# Tuning a nanobody against a Streptomyces Mur ligase domain-containing protein

The target is a Mur ligase domain-containing protein from Streptomyces, possibly just one domain of it. The site consists of a helix, a neighboring strand and their adjoining loops.

Target sequence: MAETAVPKITPSVLTGGPVDLSRVHFVGLGGMGMLPVARVCAERGFTVSGSDTQTSEGLEVLAGLGVTVHVGHGAAQVPPNTSAVVFTYAVGEDNPEICEARRRGVAVVHRSAVLDVLKCSPPIDTLMSALV

Starting nanobody: QVQLQESGGGLVQAGGSLRLSCAASGRGSDFLYMGWFRQAPGKEREFVTAISRYLGRTNYADSVKGRFTISRDNAKNTAYLQMNSLKPEDTAVYYCAGTRTYNDMDLDYFAYWGQGTQVTVSS

Structure prediction before any mutation:
Amino acid sequence: MAETAVPKITPSVLTGGPVDLSRVHFVGLGGMGMLPVARVCAERGFTVSGSDTQTSEGLEVLAGLGVTVHVGHGAAQVPPNTSAVVFTYAVGEDNPEICEARRRGVAVVHRSAVLDVLKCSPPIDTLMSALV
Amino acid sequence: QVQLQESGGGLVQAGGSLRLSCAASGRGSDFLYMGWFRQAPGKEREFVTAISRYLGRTNYADSVKGRFTISRDNAKNTAYLQMNSLKPEDTAVYYCAGTRTYNDMDLDYFAYWGQGTQVTVSS
């Protein structure tokens, strides 16, 4: 299969090794493609945090699942023990949370790589099963 | 600059009612949670209640359940606390609070505070 999106991601995504998602931080958490991924991570018992520039109902739902939600971006919002930071292409390379992850040597991965690691289909049925 | 302004405090007889209001204003005042805390003389500030912006989820301290009701009008960016069946032990300064960082499992994230309004319940 042509996997053109992954080769254009930062070197930390291209390392190819297993990504530790146990303590994951999402940049752009409220994005339509980020919410389901963060939800699955939270439901699997991972420690999840993230940030977005705006409030939303989706962020409130995630907070109810134990996700730590920040409105706004800042390096301090990345927890000290974070194991991976997740982004989408909408996030600029100068984002302070991305910069902080790189300063610490924490894996910076694209959302699509997280889906591959989870090996989940992004279905509402899986989430509904987990919530029952 | 974010501001929280309480109103509606006062003196009331035991068994009476009061309604507190908290108007939030300024850039960043679209809090995910707004709530109320109170502090009686010589005691630590304690959580009373909070309400979420979108789903209307509420939490109440055990001491006020069934007597107090929180509500929220997002169009006015205002939270309300209806206090019924007031008791002398409800006497305190009541503080409105809000947060832009939170987790429903841990409400220690309230970072924005009003100046407080006195509620005094006489016997």
């Amino acid at each position: 299969m042509a996997e053109t999106a992954v080769p254009k991601i930062t070197p930390s995504v291209l390392t190819g090794g297993p990504v530790d998602l146990s303590r994951v931080h999402f940049v752009g958490l409220g994005g339509m493609g980020m919410l389901p991924v963060a939800r699955v991570c939270a439901e699997r018992g991972f420690t999840v945090s993230g940030s977005d520039t705006q409030t939303s109902e989706g962020l409130e739902v995630l907070a109810g699942l134990g996700v730590t939600v920040h409105v706004g971006h800042g390096a301090a919002q990345v927890p000290p023990n974070t194991s991976a930071v997740v982004f989408t292409y909408a996030v600029g390379e100068d984002n302070p949370e991305i910069c902080e992850a790189r300063r610490r040597g924490v894996a910076v991965v694209h959302r699509s790589a997280v889906l591959d690691v989870l090996k989940c289909s992004p279905p509402i049925d899986t989430l509904m099963s987990a919530l029952v | 600059q974010v501001q929280l302004q309480e109103s509606g405090g006062g003196l009331v007889q035991a068994g009476g009612s009061l309604r507190l209001s908290c108007a939030a204003s300024g850039r960043g005042s679209d809090f995910l949670y707004m709530g109320w805390f109170r502090q009686a003389p010589g005691k630590e500030r304690e959580f009373v209640t909070a309400i979420s912006r979108y789903l209307g989820r509420t939490n109440y301290a055990d001491s006020v359940k069934g007597r107090f009701t929180i509500s929220r009008d997002n169009a006015k960016n205002t939270a309300y606390l209806q206090m019924n069946s007031l008791k002398p032990e409800d006497t305190a300064v009541y503080y409105c609070a809000g947060t832009r960082t939170y987790n429903d499992m841990d409400l220690d994230y309230f970072a924005y505070w009003g100046q407080g309004t006195q509620v005094t319940v006489s016997s």

All structures and binding effects here are computed rather than measured. Numbering runs sequentially along each chain, without an antibody scheme, and substitutions always refer to the nanobody.

At the start, S52, Y54 and L55 of the nanobody's CDR2 gather around E60 on the target helix. CDR3 residues R100 to D104 run along the target strand from V71 back to the helix end at A63 and G64, while L32 of CDR1 touches target T55 and V71. Each mutant is compared with the working design, meaning the best one so far.

## CDR2 and the flanking loops

Grafting Y54M/L55I/D104V onto the starting design greatly loosens its predicted grip. Originally, Y54 hydrogen-bonds to target T55, the backbones of Y54 and L55 bond to target E60, and D104 meets the helix end. The mutant cannot be placed reliably, so no single substitution can be blamed.

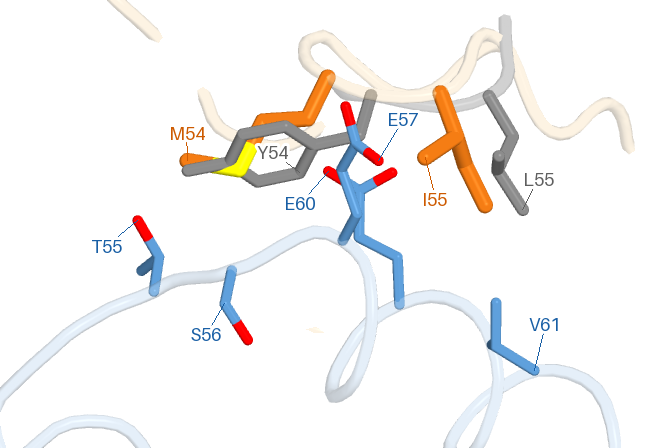
Y54M and L55I near target T55, E57 and E60, with old side chains gray, new ones orange and target residues blue. In every panel, a dashed line is a polar contact in that particular model; the text counts only contacts that most of the models share.

L32F/S52T/N103S comes out as affinity-reducing in the prediction. F32 adds contacts with target L59 and V69, and T52 keeps the hydrogen bond to target E60. However, S103 makes no lasting contact, whereas N103 bonds to target T68 and the G66 backbone. Serine may be too short to reach them, a plausible source of the loss.

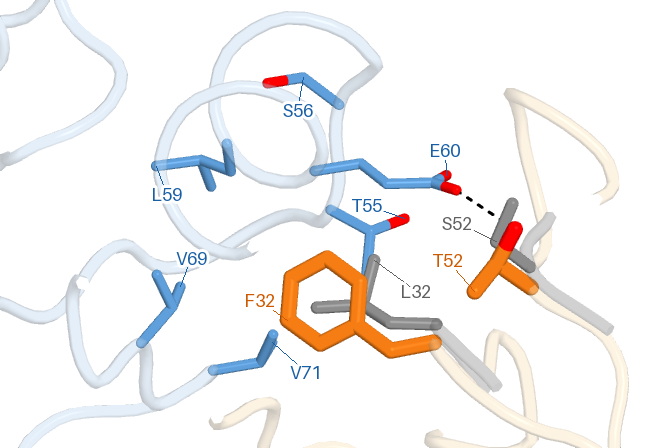
L32F and S52T with target T55, L59, E60, V69 and V71.

L55F/R57I/Y109L is predicted to weaken binding sharply. In the working design, L55 rests against target E57 and E60, while R57 only grazes the helix and Y109 only grazes target T68. That makes L55F the natural suspect, but there is no dependable structure of the mutant to check.

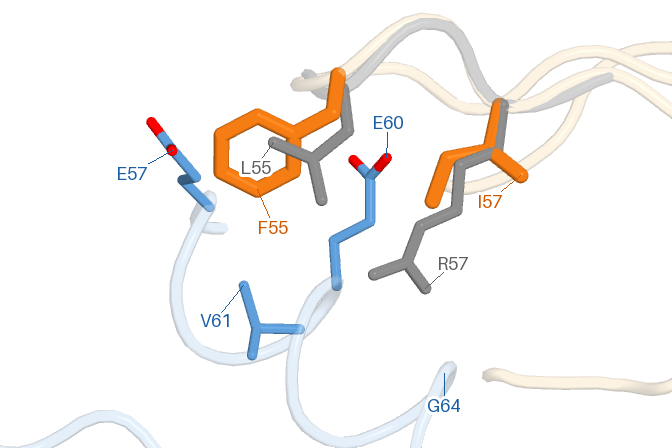
L55F and R57I laid onto the earlier design's pose, beside target E57, E60, V61 and G64.

What S52N/R57N/R100Y does to predicted binding is reduce it severely. It replaces the serine that bonds to target E60 and the arginine lying against target V71. Removing two arginines might cost attraction to a site with an acidic helix, although the new binding mode is too uncertain to confirm this.

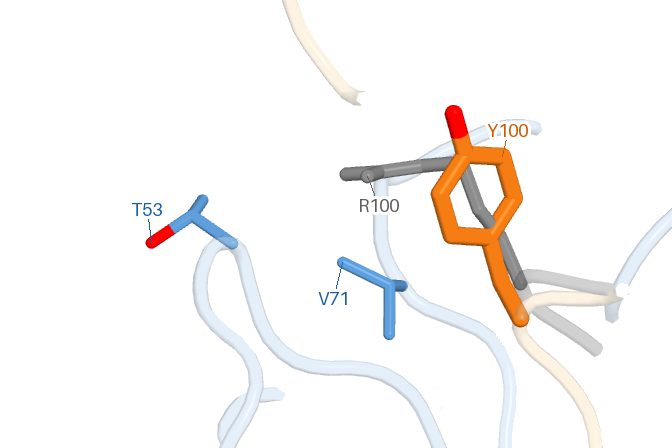
R100Y laid onto the earlier design's pose, near target T53 and V71.

With Y54M/Y109I/A111D, the nanobody is expected to bind more strongly than the working design. M54 gives up tyrosine's hydrogen bond to target T55 but still lies against S56, E57 and E60 and keeps its backbone bond to E60. Nanobody R53 now touches T55, and neither I109 nor D111 holds a target contact.

Flexible methionine may let CDR2 settle better, though the distant substitutions could contribute. Y54M also appears in the first mutant, so its companions evidently matter. All three substitutions are carried forward.

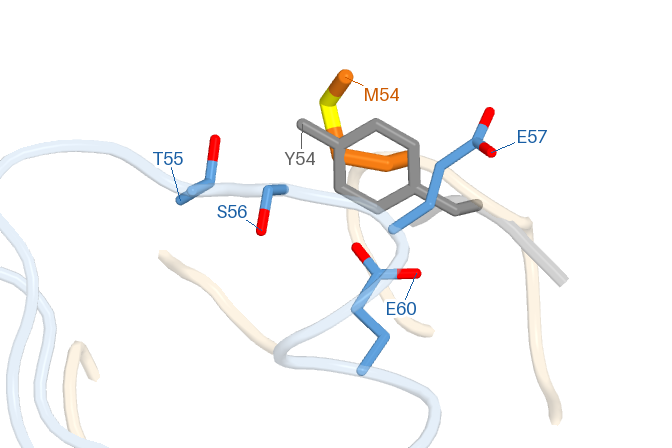
Y54M beside target T55, S56, E57 and E60.

## The strand edge and the helix face

For this binder, L55F/T101S/Y102F badly hinders modelled binding. Beforehand, T101 touches and hydrogen-bonds to target H70, and the Y102 backbone pairs with target V69. The mutant's contacts are unresolved. Both CDR3 changes are conservative and L55F again accompanies a large loss, but the three cannot be separated here.

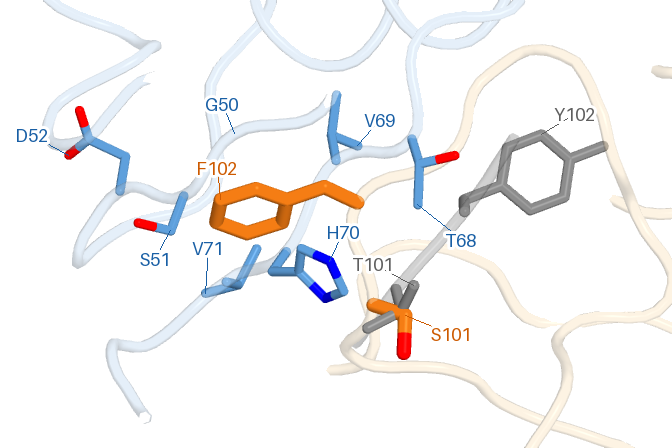
Y102F and T101S laid onto the earlier design's pose, along target T68, V69, H70 and V71.

Putting Y33F/M54F/L55Y onto the working design loosens its predicted grip. F33 reaches target A63, F54 adds T55, and Y55 keeps leucine's contacts with E57 and E60. Nanobody R57 trades its packing against E60 for a bond to that residue's backbone. Little is visibly lost, so the contacts do not explain the decline.

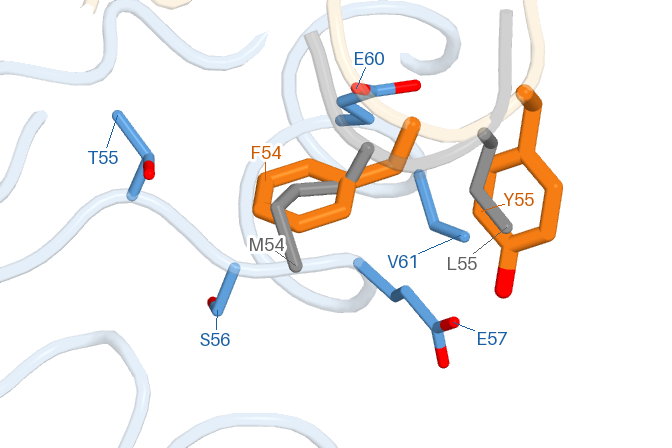
M54F and L55Y against target T55, S56, E57, E60 and V61.

The computed verdict on G56K/R57Y/Y102E is strongly affinity-reducing. G56 and R57 normally sit by target E60, and Y102 pairs with target V69, but no trustworthy arrangement emerges for the mutant. Losing glycine could strain the CDR2 turn, and glutamate may be unwelcome beside the strand's nonpolar side chains.

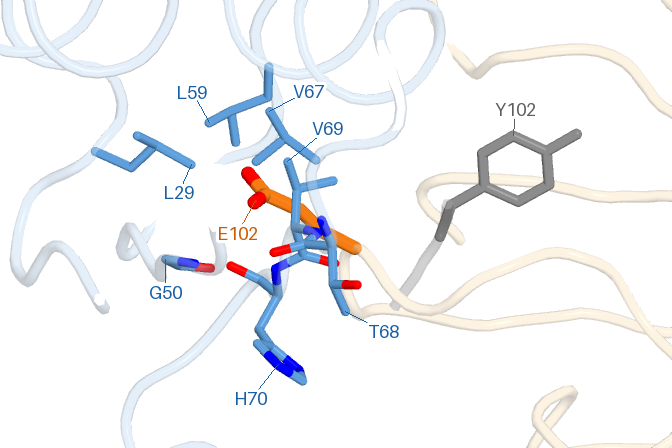
Y102E laid onto the earlier design's pose, near target L59, V67 and V69.

L55H/R100N/M105Q greatly weakens predicted binding. It changes the leucine against target E57 and E60, the arginine that touches and bonds to target V71, and a methionine that skims target G66. The new contacts are uncertain, but the replacements may offer too little nonpolar surface.

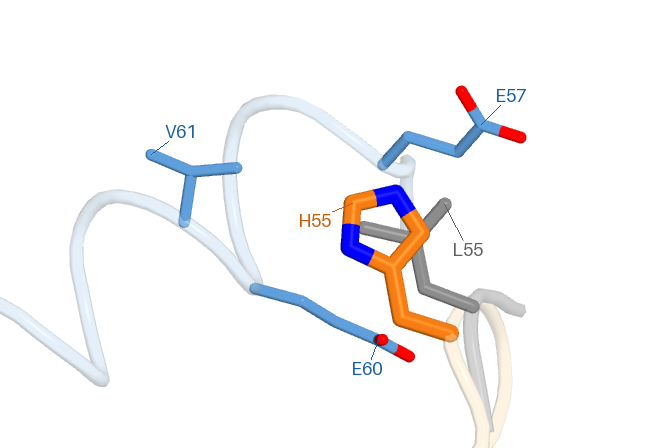
L55H beside target E57, E60 and V61.

The modelled effect of Y102M/N103L/M105Q is a steep drop in binding, and the complex is poorly defined. Leucine cannot make the side-chain hydrogen bonds that N103 forms with target G66 and T68. That is a reasonable explanation, though losing the ring at 102 or the methionine at 105 may matter too.

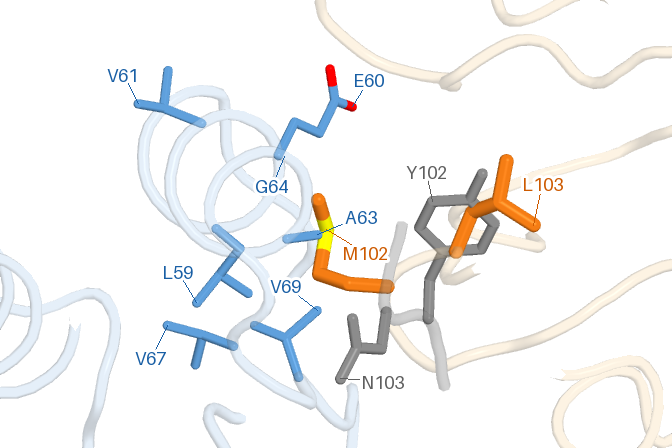
Y102M and N103L laid onto the earlier design's pose, near target E60, A63, V67 and V69.

## The rim of the site and the end of the helix

With D30N/R53I/R57K, the nanobody is predicted to bind far more weakly than the working design. N30 stays marginal, like the aspartate it replaces. I53 keeps the backbone bond to target E60 but loses T55, and K57 leaves E60 and merely brushes target G64. The arginines may supply useful reach and charge around the acidic helix.

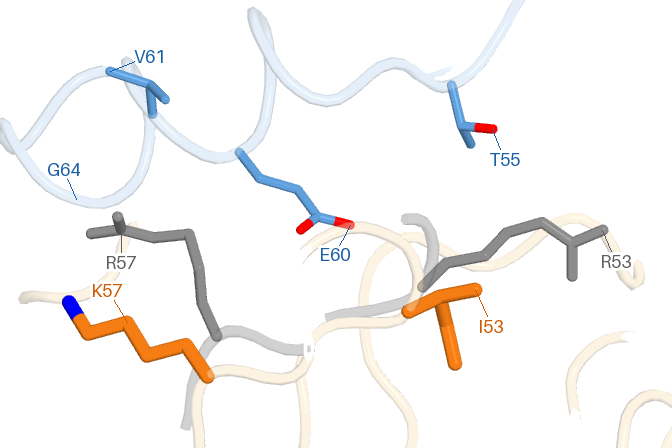
R53I and R57K with target T55, E60, V61 and G64.

For this binder, M105G alone is a major hindrance to predicted binding. M105 has only glancing contact with target G66, so direct contact hardly accounts for the loss, and the mutant has no reliable placement. Glycine may make CDR3 too flexible, or remove a side chain that supports the loop.

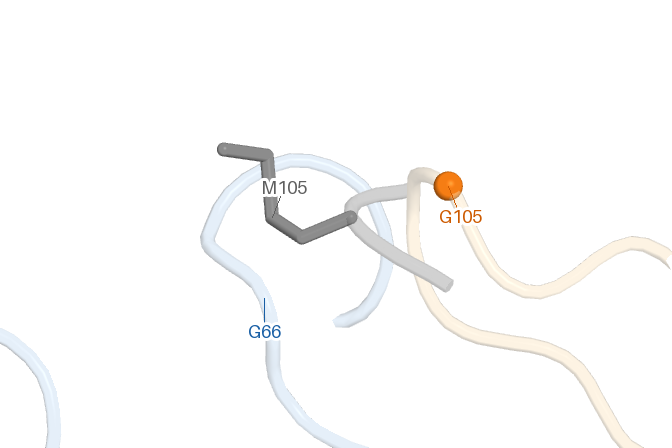
M105G next to target G66.

Grafting Y102F/N103T/D104A onto the working design loosens its computed hold. F102 and A104 preserve the backbone bonds to target V69 and A63. T103 bonds to the backbones of target G66 and V67 but drops asparagine's bond to T68, and nanobody R57 no longer rests on target E60. Either loss could contribute, and neither is isolated.

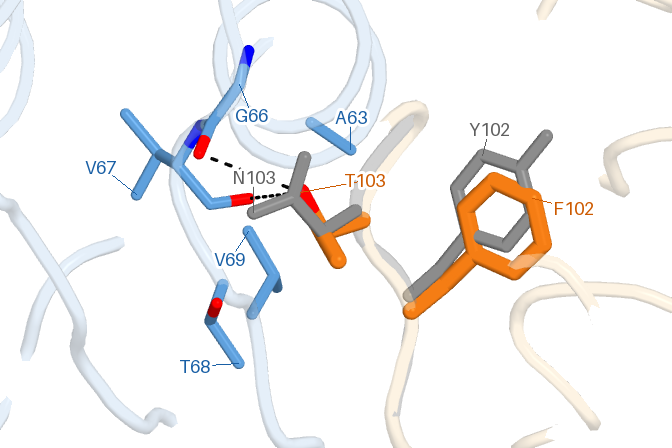
N103T and Y102F with target A63, G66, V67, T68 and V69.

Y33R registers as affinity-enhancing in the prediction. Y33 only skims target E60, and R33 has no persistent target contact, so the benefit looks indirect. Nanobody L32 gains target H70 and Y102 gains E60, while R57 bonds to the E60 backbone. S52 and R57 lose their packing against E60.

Arginine may rearrange neighboring side chains or complement the helix's negative charge from a distance. Y33R joins the working design.

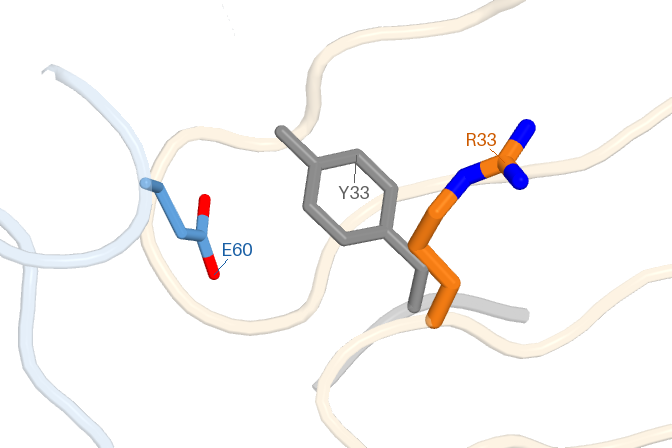
Y33R near target E60.

R33L/S52T/M54Y is expected to weaken binding substantially. Y54 recovers hydrogen bonding to target T55, T52 adds packing against target E60, and L33, like R33, stays off the target. Meanwhile nanobody L32 loses target V69 and H70, and R53 loses T55. The added hydrogen bonds apparently do not make up for the lost packing or the missing arginine.

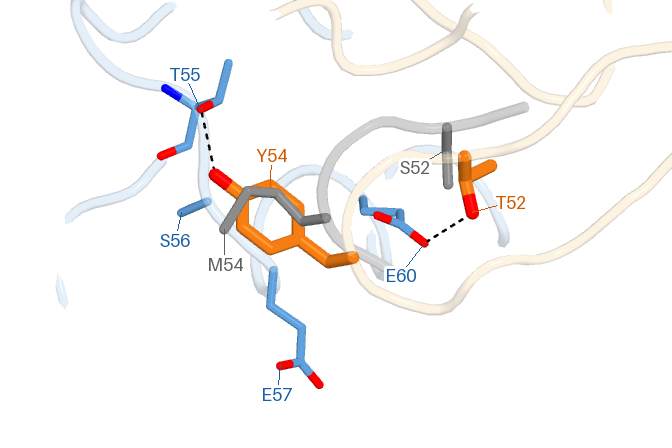
M54Y and S52T beside target T55, S56, E57 and E60.

## Backbone contacts along the helix

What T99S/N103T/D104V does to predicted binding is improve it. Position 99 stays clear of the target, and T103 again exchanges the bond to target T68 for one to the V67 backbone. V104 keeps the backbone bond to target A63 and now nestles against A63 as well as G64, while nanobody M105 settles onto target G66.

Valine plausibly suits this small nonpolar patch better than aspartate does. Still, N103T and D104V each appear in an earlier losing mutant, so the gain belongs to this combination in this background. All three are carried forward.

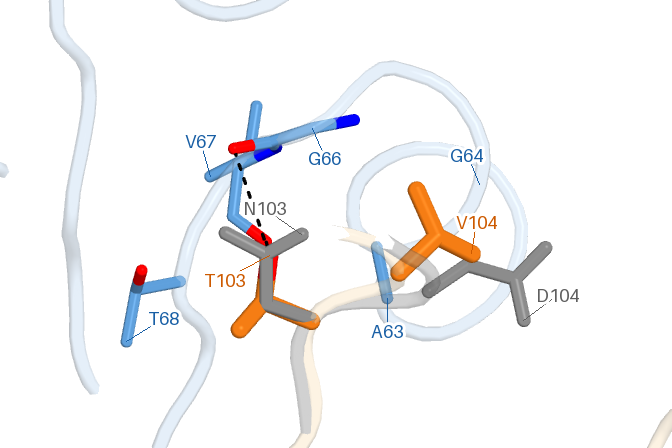
N103T and D104V against target A63, G64, G66, V67 and T68.

With V104P, the nanobody is computed to bind much more weakly than the working design. Proline has no backbone NH to donate, and the bond to target A63 disappears, leaving P104 touching G66 instead. Nanobody L32 also loses target V69 and H70, and T101 loses its packing against H70. This suggests that the backbone at 104 helps align the wider interface.

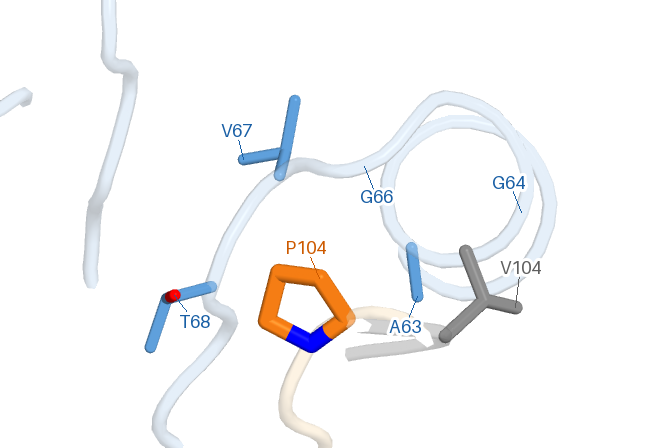
V104P near target A63, G64 and G66.

For this binder, L55F severely hinders predicted binding. Leucine fits against target E57 and E60 while its backbone bonds to E60, whereas the phenylalanine mutant finds no convincing placement. This substitution could therefore explain the earlier losses that include it. Size alone is an incomplete explanation, since tyrosine keeps these contacts in a different, also weakened, combination.

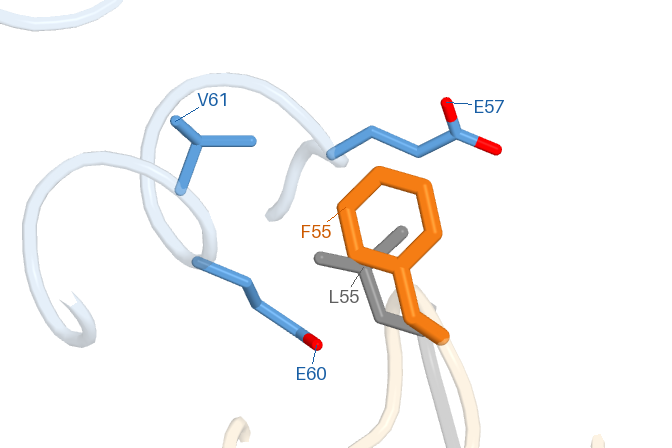
L55F laid onto the earlier design's pose, beside target E57, E60 and V61.

## The whole interface

The best design overall is Y33R/Y54M/T99S/N103T/D104V/Y109I/A111D. It is predicted to bind far better than the start, with a confidently modelled interface.

Final sequence: QVQLQESGGGLVQAGGSLRLSCAASGRGSDFLRMGWFRQAPGKEREFVTAISRMLGRTNYADSVKGRFTISRDNAKNTAYLQMNSLKPEDTAVYYCAGSRTYTVMDLDIFDYWGQGTQVTVSS

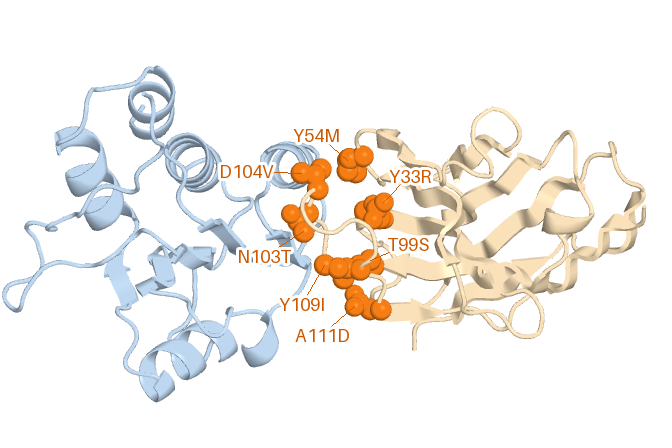
The final complex, with the target pale blue, the nanobody pale orange and side chains that differ from the start as orange spheres.

At the helix, the predictions favor a CDR2 that holds target E60 through the S52 hydroxyl and the backbone of residues 53 to 55. The preferred loop has arginines at 53 and 57, flexible methionine at 54 and leucine at 55. In CDR1, leucine at 32 bridges target T55 and the strand, and arginine at 33 helps without a lasting contact of its own.

Along the strand and helix end, they favor backbone pairing of nanobody 100, 102 and 104 with target V71, V69 and A63. The best version has arginine at 100, threonine at 101 for target H70, tyrosine at 102, a side chain at 103 that can hydrogen-bond to the target G66 backbone, and compact, nonpolar valine at 104.

The clearest things to avoid, each tested alone, are phenylalanine at 55, proline at 104 and glycine at 105. Replacing the interface arginines or Y102 also fares poorly, though only combinations test this. An extra contact or hydrogen bond does not by itself mean better predicted binding, so check what the neighboring residues lose.